User: The target is a bacterial DUF5683 domain-containing protein.

Target sequence: MLIIFLSLDTLNYKSPKKSVLLSTLIPGGGQFYNEKMLKGFIISSIDISSFSLFLYNTYKYNTTKQENYYWSSISYFIAFFAIKMFSIVDAYIDSKMINAKRSKEKIEKNIKETIY

Starting minibinder: DIIKIIKKIIKHFRKFLIIFIIKLIKYIKELEKLEEFDKKVQKKIKKFYKKAKKANNKDDKKKIKKKAEELQEKLKELREIIKEIRPALLILL

The two are predicted to dock like this:
């Protein structure tokens, strides 16, 4: 019973671990988990685009052996890696900020109840 | 051909860098507001302990001290949440 009541106090909290995992596995996943829909859509679009262009240029290099496809493939993989790392750290910070805001609201409620 | 590709990457990187800096500033400002709130609550807790010392009634003294302890515990929770935000911001740099 007491454990259930403590869990209810944290119901609106976001797990930073879950945010990081979701962004790793799913384009923009952590941002969607944190209810940042616009940010999630933008990040997912860039993630998918950069990886698709990486695959396309890798395929063209393997079939044509033209060096410009090789360098383009490397460029898009670097972009993919950069956006993936950014989204992971961003999801972590957003989860922490959401949790901090919730904690602040609990403290404000507690102070107001004392005054009255 | 290599130079052309590198110039294209740098041009796009500059645009993302500007957006990235704006986001970092926003996160830093939010963190500063939370740190200011922490200081405000700490002052409030000190006031509650002072009130408890001055209370003549044993029941009033106990209630005030219990409230101060509740606030201290909730503030500790907030501090645990905040403590890893600043290092995470440095990673984004």
């Amino acid at each position: 019973m007491l454990i259930i009541f403590l869990s209810l106090d944290t119901l609106n909290y976001k797990s930073p671990k879950k945010s990081v995992l979701l962004s790793t596995l799913i384009p923009g996943g952590g941002q969607f988990y944190n209810e940042k829909m616009l940010k999630g859509f933008i990040i997912s679009s860039i993630d998918i685009s950069s990886f698709s262009l990486f695959l396309y240029n890798t395929y063209k290099y393997n079939t044509t052996k033209q060096e410009n496809y090789y360098w383009s493939s490397i460029s898009y993989f670097i972009a993919f890696f950069a956006i993936k790392m950014f989204s992971i750290v961003d999801a972590y910070i957003d989860s922490k900020m959401i949790n901090a805001k919730r904690s602040k609201e609990k403290i404000e409620k507690n102070i107001k109840e004392t005054i009255y | 051909d290599i130079i052309k590709i590198i110039k294209k990457i740098i041009k796009h990187f500059r645009k993302f860098l500007i957006i990235f800096i704006i986001k970092l500033i926003k996160y830093i400002k939010e963190l500063e507001k939370l740190e200011e709130f922490d200081k405000k609550v700490q002052k409030k807790i000190k006031k509650f302990y002072k009130k408890a010392k001055k209370a003549n009634n044993k029941d009033d003294k106990k209630k005030i001290k219990k409230k101060a302890e509740e606030l201290q515990e909730k503030l500790k929770e907030l501090r645990e949440i905040i403590k890893e935000i600043r290092p995470a911001l440095l990673i984004l740099l």

Model: All structures here are computed, and every effect on binding is a judgment drawn from a modelled interface, with nothing measured.

User: What does Lys67→Arg do to the binder?

Model: It is predicted to be harmless. In the binder's second helix, either side chain hydrogen-bonds to and packs against the target's Asn110 and Thr114, so one long, positive residue seems to stand in for the other. The starting design remains the current lead.

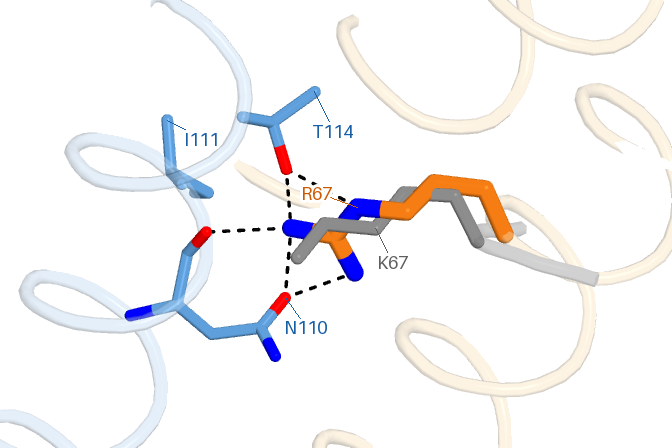
Lys67→Arg near Asn110 and Thr114, with the old side chain gray, the new one orange and target residues blue. Dashes in these pictures mark polar contacts in a single prediction; only those that persist from model to model count as bonds in the text.

User: How about Phe37→Gln + Val41→Thr + Glu84→Met?

Model: The calculation strongly disfavors this variant, and it is dropped. In the first helix, Phe37 rests against the target's Lys104, Ile107 and Glu108, and Val41 against Ile107. Across in the second, Glu84 bonds to the target's Tyr92 and Lys96. The variant has no reliable pose, so losing nonpolar cover and a charge pair is only a plausible explanation.

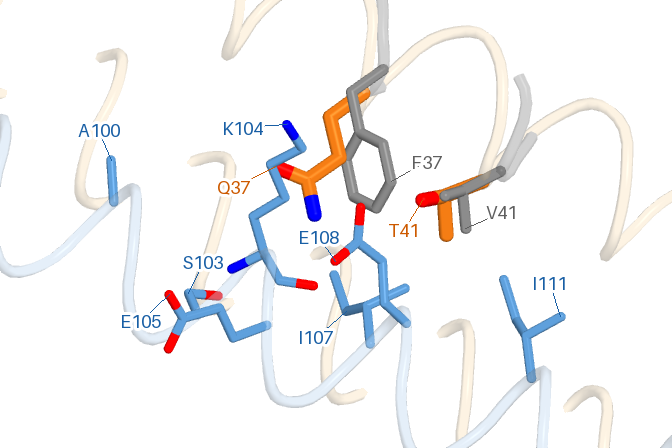
Phe37→Gln and Val41→Thr laid onto the earlier pose, near the target's Lys104, Ile107 and Glu108.

User: And Ile9→Ala?

Model: This is predicted to be tolerated. Ile9, early in the first helix, leans on the target's Ser75, while alanine makes no lasting contact. A greasy side chain probably gains little from that small polar partner. The current lead keeps Ile9.

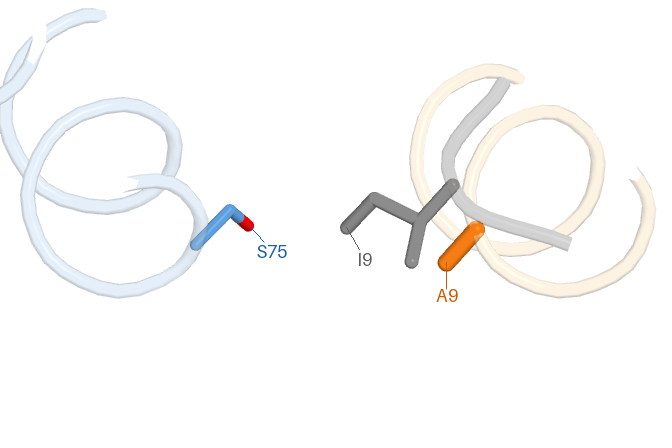
Ile9→Ala beside the target's Ser75.

User: What happens with Lys23→Tyr?

Model: It is predicted to boost binding and becomes the current lead. In the first helix, Lys23 forms a salt bridge with the target's Asp90 but sits near its positive Lys39. Tyrosine gives up the bridge, keeps contact with the target's Phe86 and packs against Lys39. Trading charge repulsion for aromatic packing likely explains the gain.

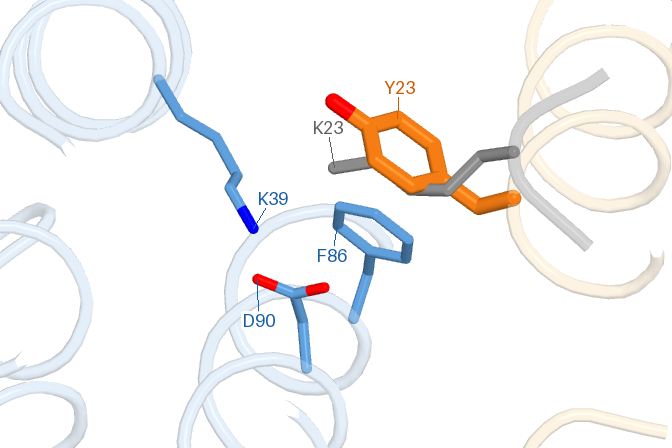
Lys23→Tyr among the target's Lys39, Phe86 and Asp90.

User: What about Phe13→Leu + Tyr23→Met + Leu78→Arg?

Model: Together they are predicted to diminish binding, so the current lead stands. Binder position 13 has no stable contact either way. Met23 still meets the target's Phe86 but shifts from Lys39 to Asp90. Arg78 hydrogen-bonds to the target's Ser103 and Ala100 backbone, yet loses leucine's packing on Ala100. A charge may suit that largely nonpolar spot poorly, though no change is isolated.

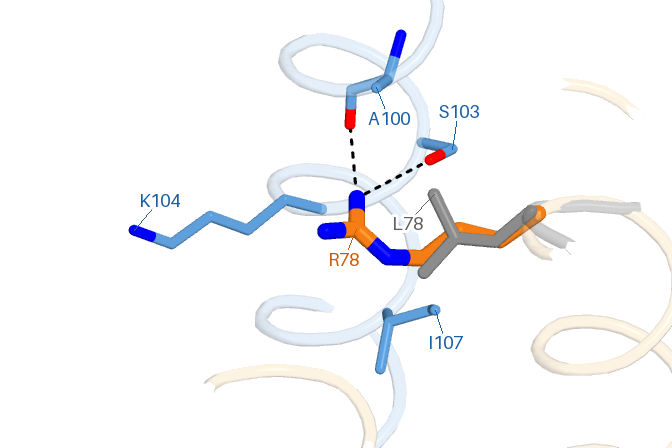
Leu78→Arg near the target's Ala100, Ser103 and Ile107.

User: Does Glu84→Asp matter?

Model: It is predicted to be harmless. The shorter acid loses the hydrogen bond to the target's Tyr92 but keeps the salt bridge to Lys96, suggesting that reach is not critical. Glu84 stays.

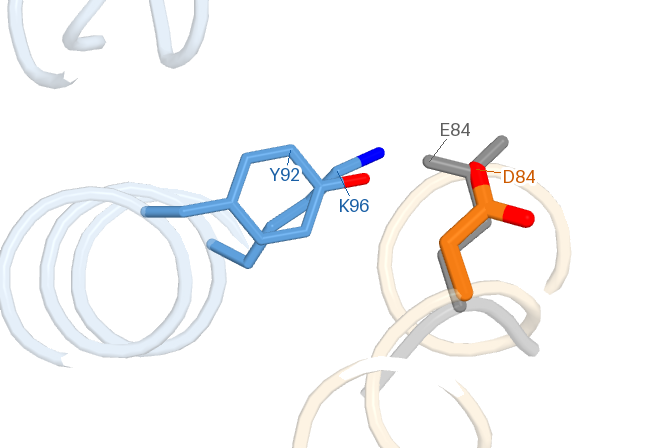
Glu84→Asp beside the target's Tyr92 and Lys96.

User: How does Ile3→Pro + Ile9→Gln + Ala88→Asp fare?

Model: The calculation favors it, making it the current lead. Position 3, at the binder's tip, stays clear of the target. Gln9 adds a hydrogen bond to the target's Ser75. Late in the second helix, Asp88 gives up alanine's contact with the target's Ile93 but hydrogen-bonds to Tyr92 and pairs with Lys96. Better polar matching may be the reason, but the credit cannot be divided.

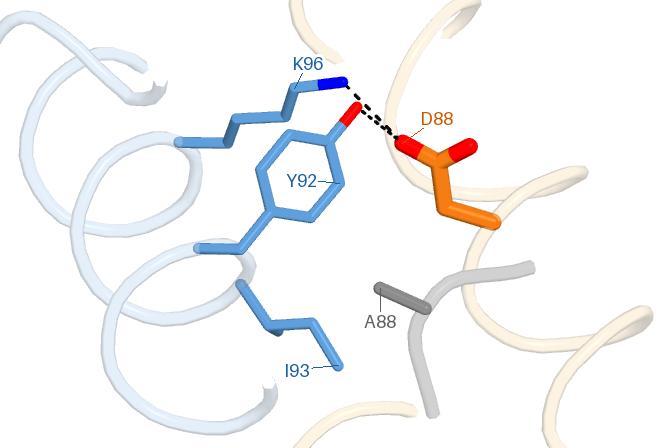
Ala88→Asp near the target's Tyr92, Ile93 and Lys96.

User: And Leu71→Ala?

Model: That is predicted to be harmful and is set aside. Leu71, in the second helix, packs against the target's Asn110 and Ile111, whereas alanine only grazes Asn110. The binder's Val41 picks up contact with Ile111, but apparently cannot replace the missing hydrophobic bulk.

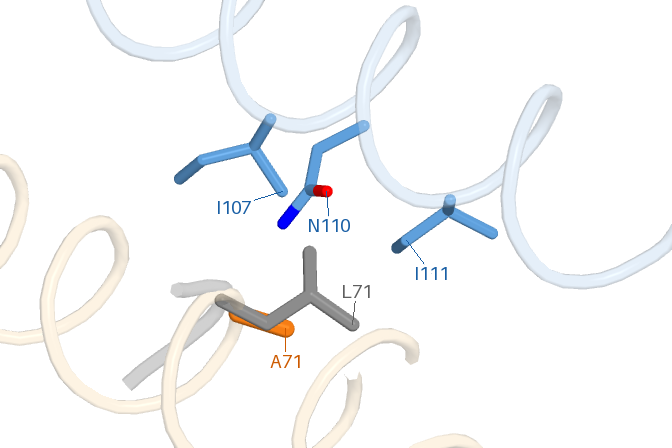
Leu71→Ala facing the target's Ile107, Asn110 and Ile111.

User: What does Lys67→Arg do in the current lead?

Model: It is predicted to be tolerated, with no real gain. Here lysine only rests on the target's Thr114, while arginine also packs on Asn110 and hydrogen-bonds to both. The extra contacts do not show in the outcome, and Lys67 stays.

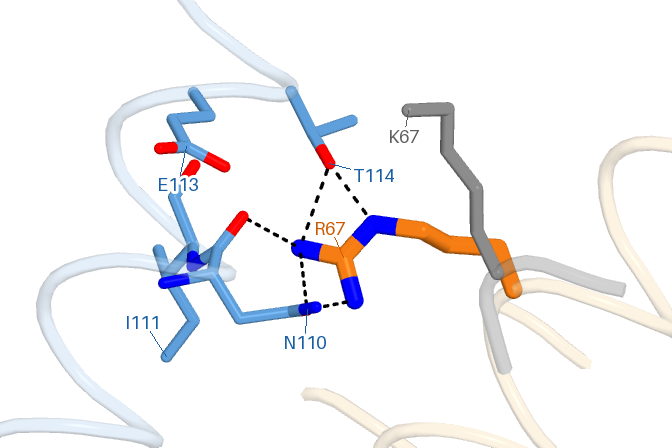
Lys67→Arg near the target's Asn110, Glu113 and Thr114.

User: What about Leu17→Asn + Tyr27→Asn + Lys74→Gln?

Model: This combination is predicted to be advantageous and becomes the current lead. Binder position 17 makes no regular contact before or after. In the first helix, Asn27 keeps the target's Ile93 but lets go of Asp90, Asp94 and Met97, and the binder's Tyr23 takes over the hydrogen bond to Asp90. In the second, Gln74 retains packing on the target's Ile107 and Asn110 and adds a hydrogen bond to Asn110. That rearranged bonding may help, though any of these changes could be responsible.

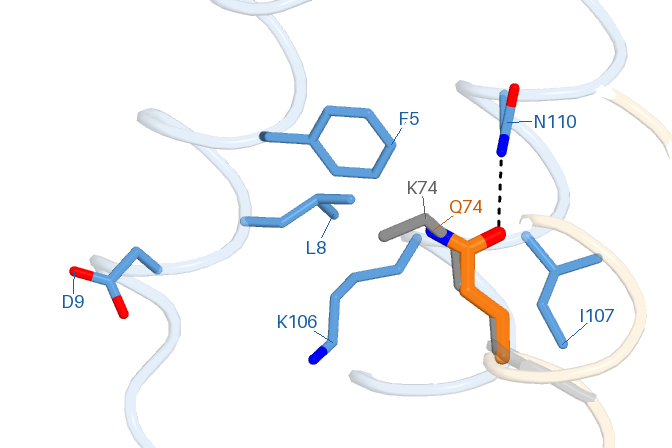
Lys74→Gln near the target's Lys106, Ile107 and Asn110.

User: How about Gln9→Ser + Ile81→Pro + Glu84→Asp?

Model: The set is predicted to be harmless, leaving the current lead in place. Ser9 hydrogen-bonds to the target's Ser75, and Asp84 preserves the bridge to Lys96. Pro81 keeps the target's Asn99 and Ala100 while exchanging Tyr13 for Lys96. Proline usually strains a helix, but no net cost appears here.

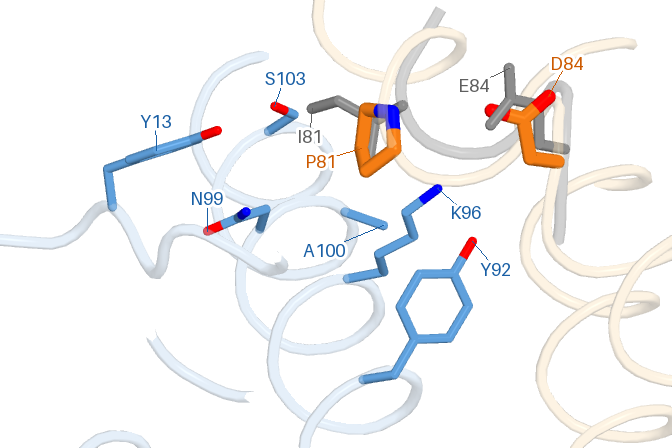
Ile81→Pro and Glu84→Asp near the target's Tyr13, Lys96, Asn99 and Ala100.

User: And Ile91→Ala?

Model: It is predicted to be tolerated. Neither side chain, near the binder's C-terminus, holds a contact with the target, which probably explains the indifference. Ile91 stays.

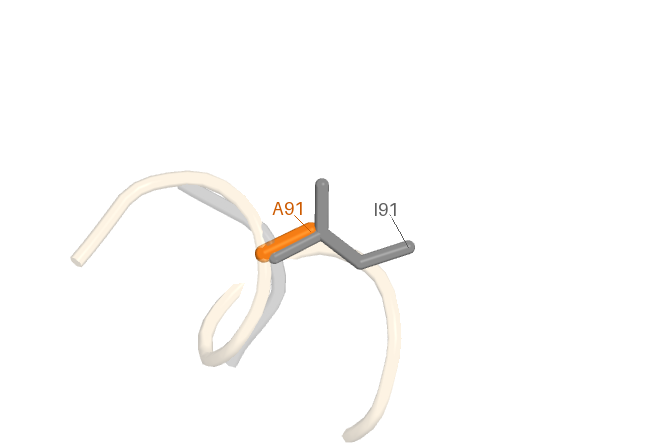
Ile91→Ala, with no target residue close enough to draw.

User: What comes of Leu24→Gln + Asn27→Tyr + Leu34→Phe?

Model: These first-helix changes are predicted to be damaging and are not kept. Gln24 loses a faint touch on the target's Ile93. Tyr27 hydrogen-bonds to the target's Asp90 and Asp94 and reaches Met97, while Phe34 adds Lys101 to leucine's partners, Ala100 and Lys104. The interface looks richer, so the contacts do not explain the decline.

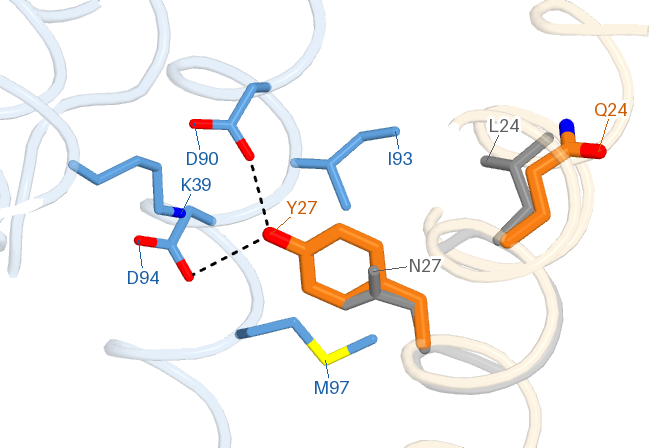
Asn27→Tyr and Leu24→Gln near the target's Asp90, Ile93, Asp94 and Met97.

User: What about Tyr23→His + Lys67→Arg + Leu71→Ala?

Model: The calculation disfavors this variant, and the current lead holds. His23 keeps the hydrogen bond to the target's Asp90 but loses packing on Phe86. Arg67 gains a salt bridge to the target's Glu113 while loosening its hold on Asn110, and Ala71 again leaves Ile111. Since Leu71→Ala is predicted to be harmful alone, it probably contributes.

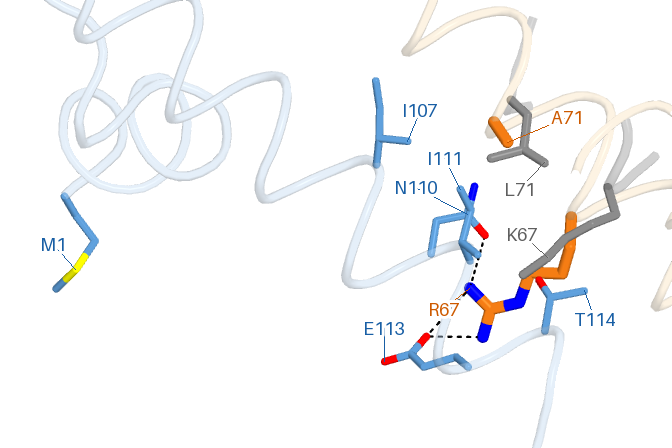
Lys67→Arg and Leu71→Ala near the target's Asn110, Ile111, Glu113 and Thr114.

User: And Ile5→Phe + Ile82→Val + Ile85→Trp?

Model: They are predicted to diminish binding sharply and are discarded. Phe5 gains packing on the target's Trp71, and Val82, like isoleucine, merely brushes Ala100. Trp85 keeps the target's Met97 but loses Lys96, whose salt bridge to the binder's Glu84 also disappears. The large ring may crowd this stretch of the second helix, though it is not tested alone.

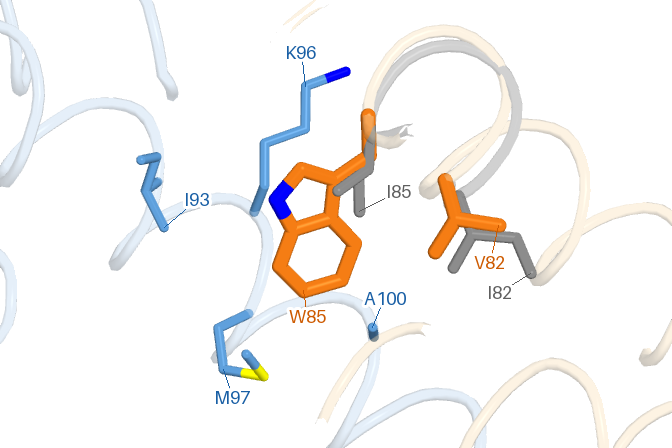
Ile85→Trp and Ile82→Val near the target's Lys96, Met97 and Ala100.

User: What does Gln9→His + Phe37→Gln + Glu84→Trp do?

Model: It is predicted to be severely damaging and is not adopted. In the current lead, Gln9 touches the target's Ser75, Phe37 covers Lys104, Ile107 and Glu108, and Glu84 pairs with Lys96. No trustworthy pose emerges for the variant. As with Phe37→Gln + Val41→Thr + Glu84→Met, both the ring at 37 and the acid at 84 are gone, so either loss, or both, could be the cause.

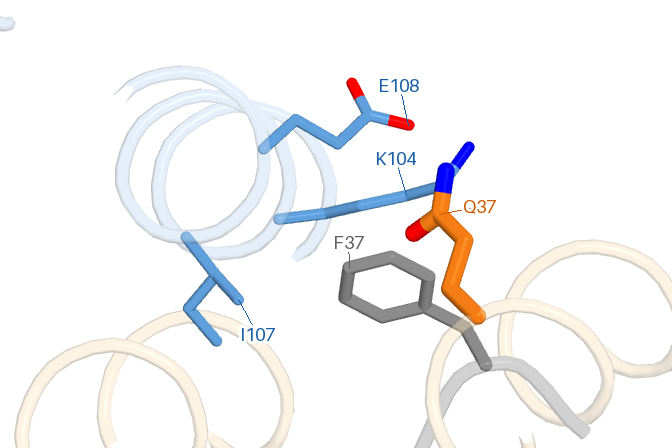
Phe37→Gln laid onto the earlier pose, near the target's Lys104, Ile107 and Glu108.

User: Which design comes out best?

Model: The current lead, which carries Ile3→Pro + Ile9→Gln + Leu17→Asn + Lys23→Tyr + Tyr27→Asn + Lys74→Gln + Ala88→Asp. The calculation strongly favors it over the start and models its interface with confidence.

Final sequence: DIPKIIKKQIKHFRKFNIIFIIYLIKNIKELEKLEEFDKKVQKKIKKFYKKAKKANNKDDKKKIKKKAEELQEQLKELREIIKEIRPDLLILL

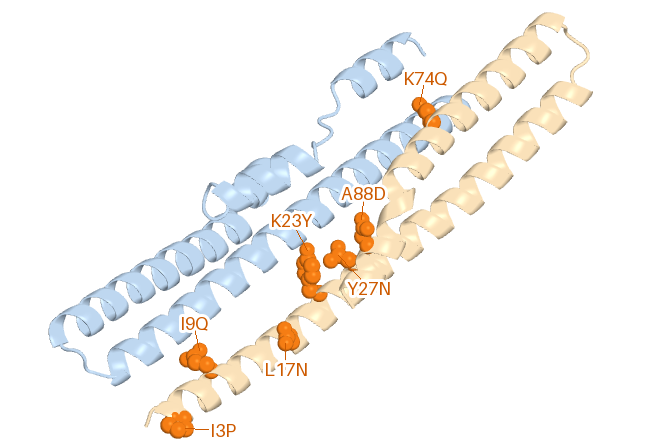
The final complex, with the target pale blue, the binder pale orange and side chains that differ from the start as orange spheres.

User: What does this target want from a binder?

Model: The predictions favor two helices laying nonpolar side chains along the target's helical surface from Phe86 to Thr114. Binder Phe37, Val41, Leu71 and Leu78 cover the region around the target's Ile107 and Ile111, while Phe16, Phe20, Ile85 and Leu89 pack around its Phe86, Ile93 and Met97. The clearest single-change evidence supports leucine's bulk at binder position 71, and tyrosine over lysine at 23, near the target's Lys39, Phe86 and Asp90.

Polar partners appear to suit the remaining sites: an acid of either length at binder position 84 for the target's Lys96, aspartate at 88 for Tyr92, and glutamine at 74 for Asn110, with a small Asn27 leaving Asp90 to Tyr23. The support for positions 27, 74 and 88 comes only from combined changes. Binder positions 9, 67 and 91 tolerate the single changes tried.

The predictions argue against shrinking Leu71 and, less directly, against losing Phe37 together with the acid at 84, placing arginine at 78 or placing tryptophan at 85. Extra contacts alone do not reliably improve predicted binding.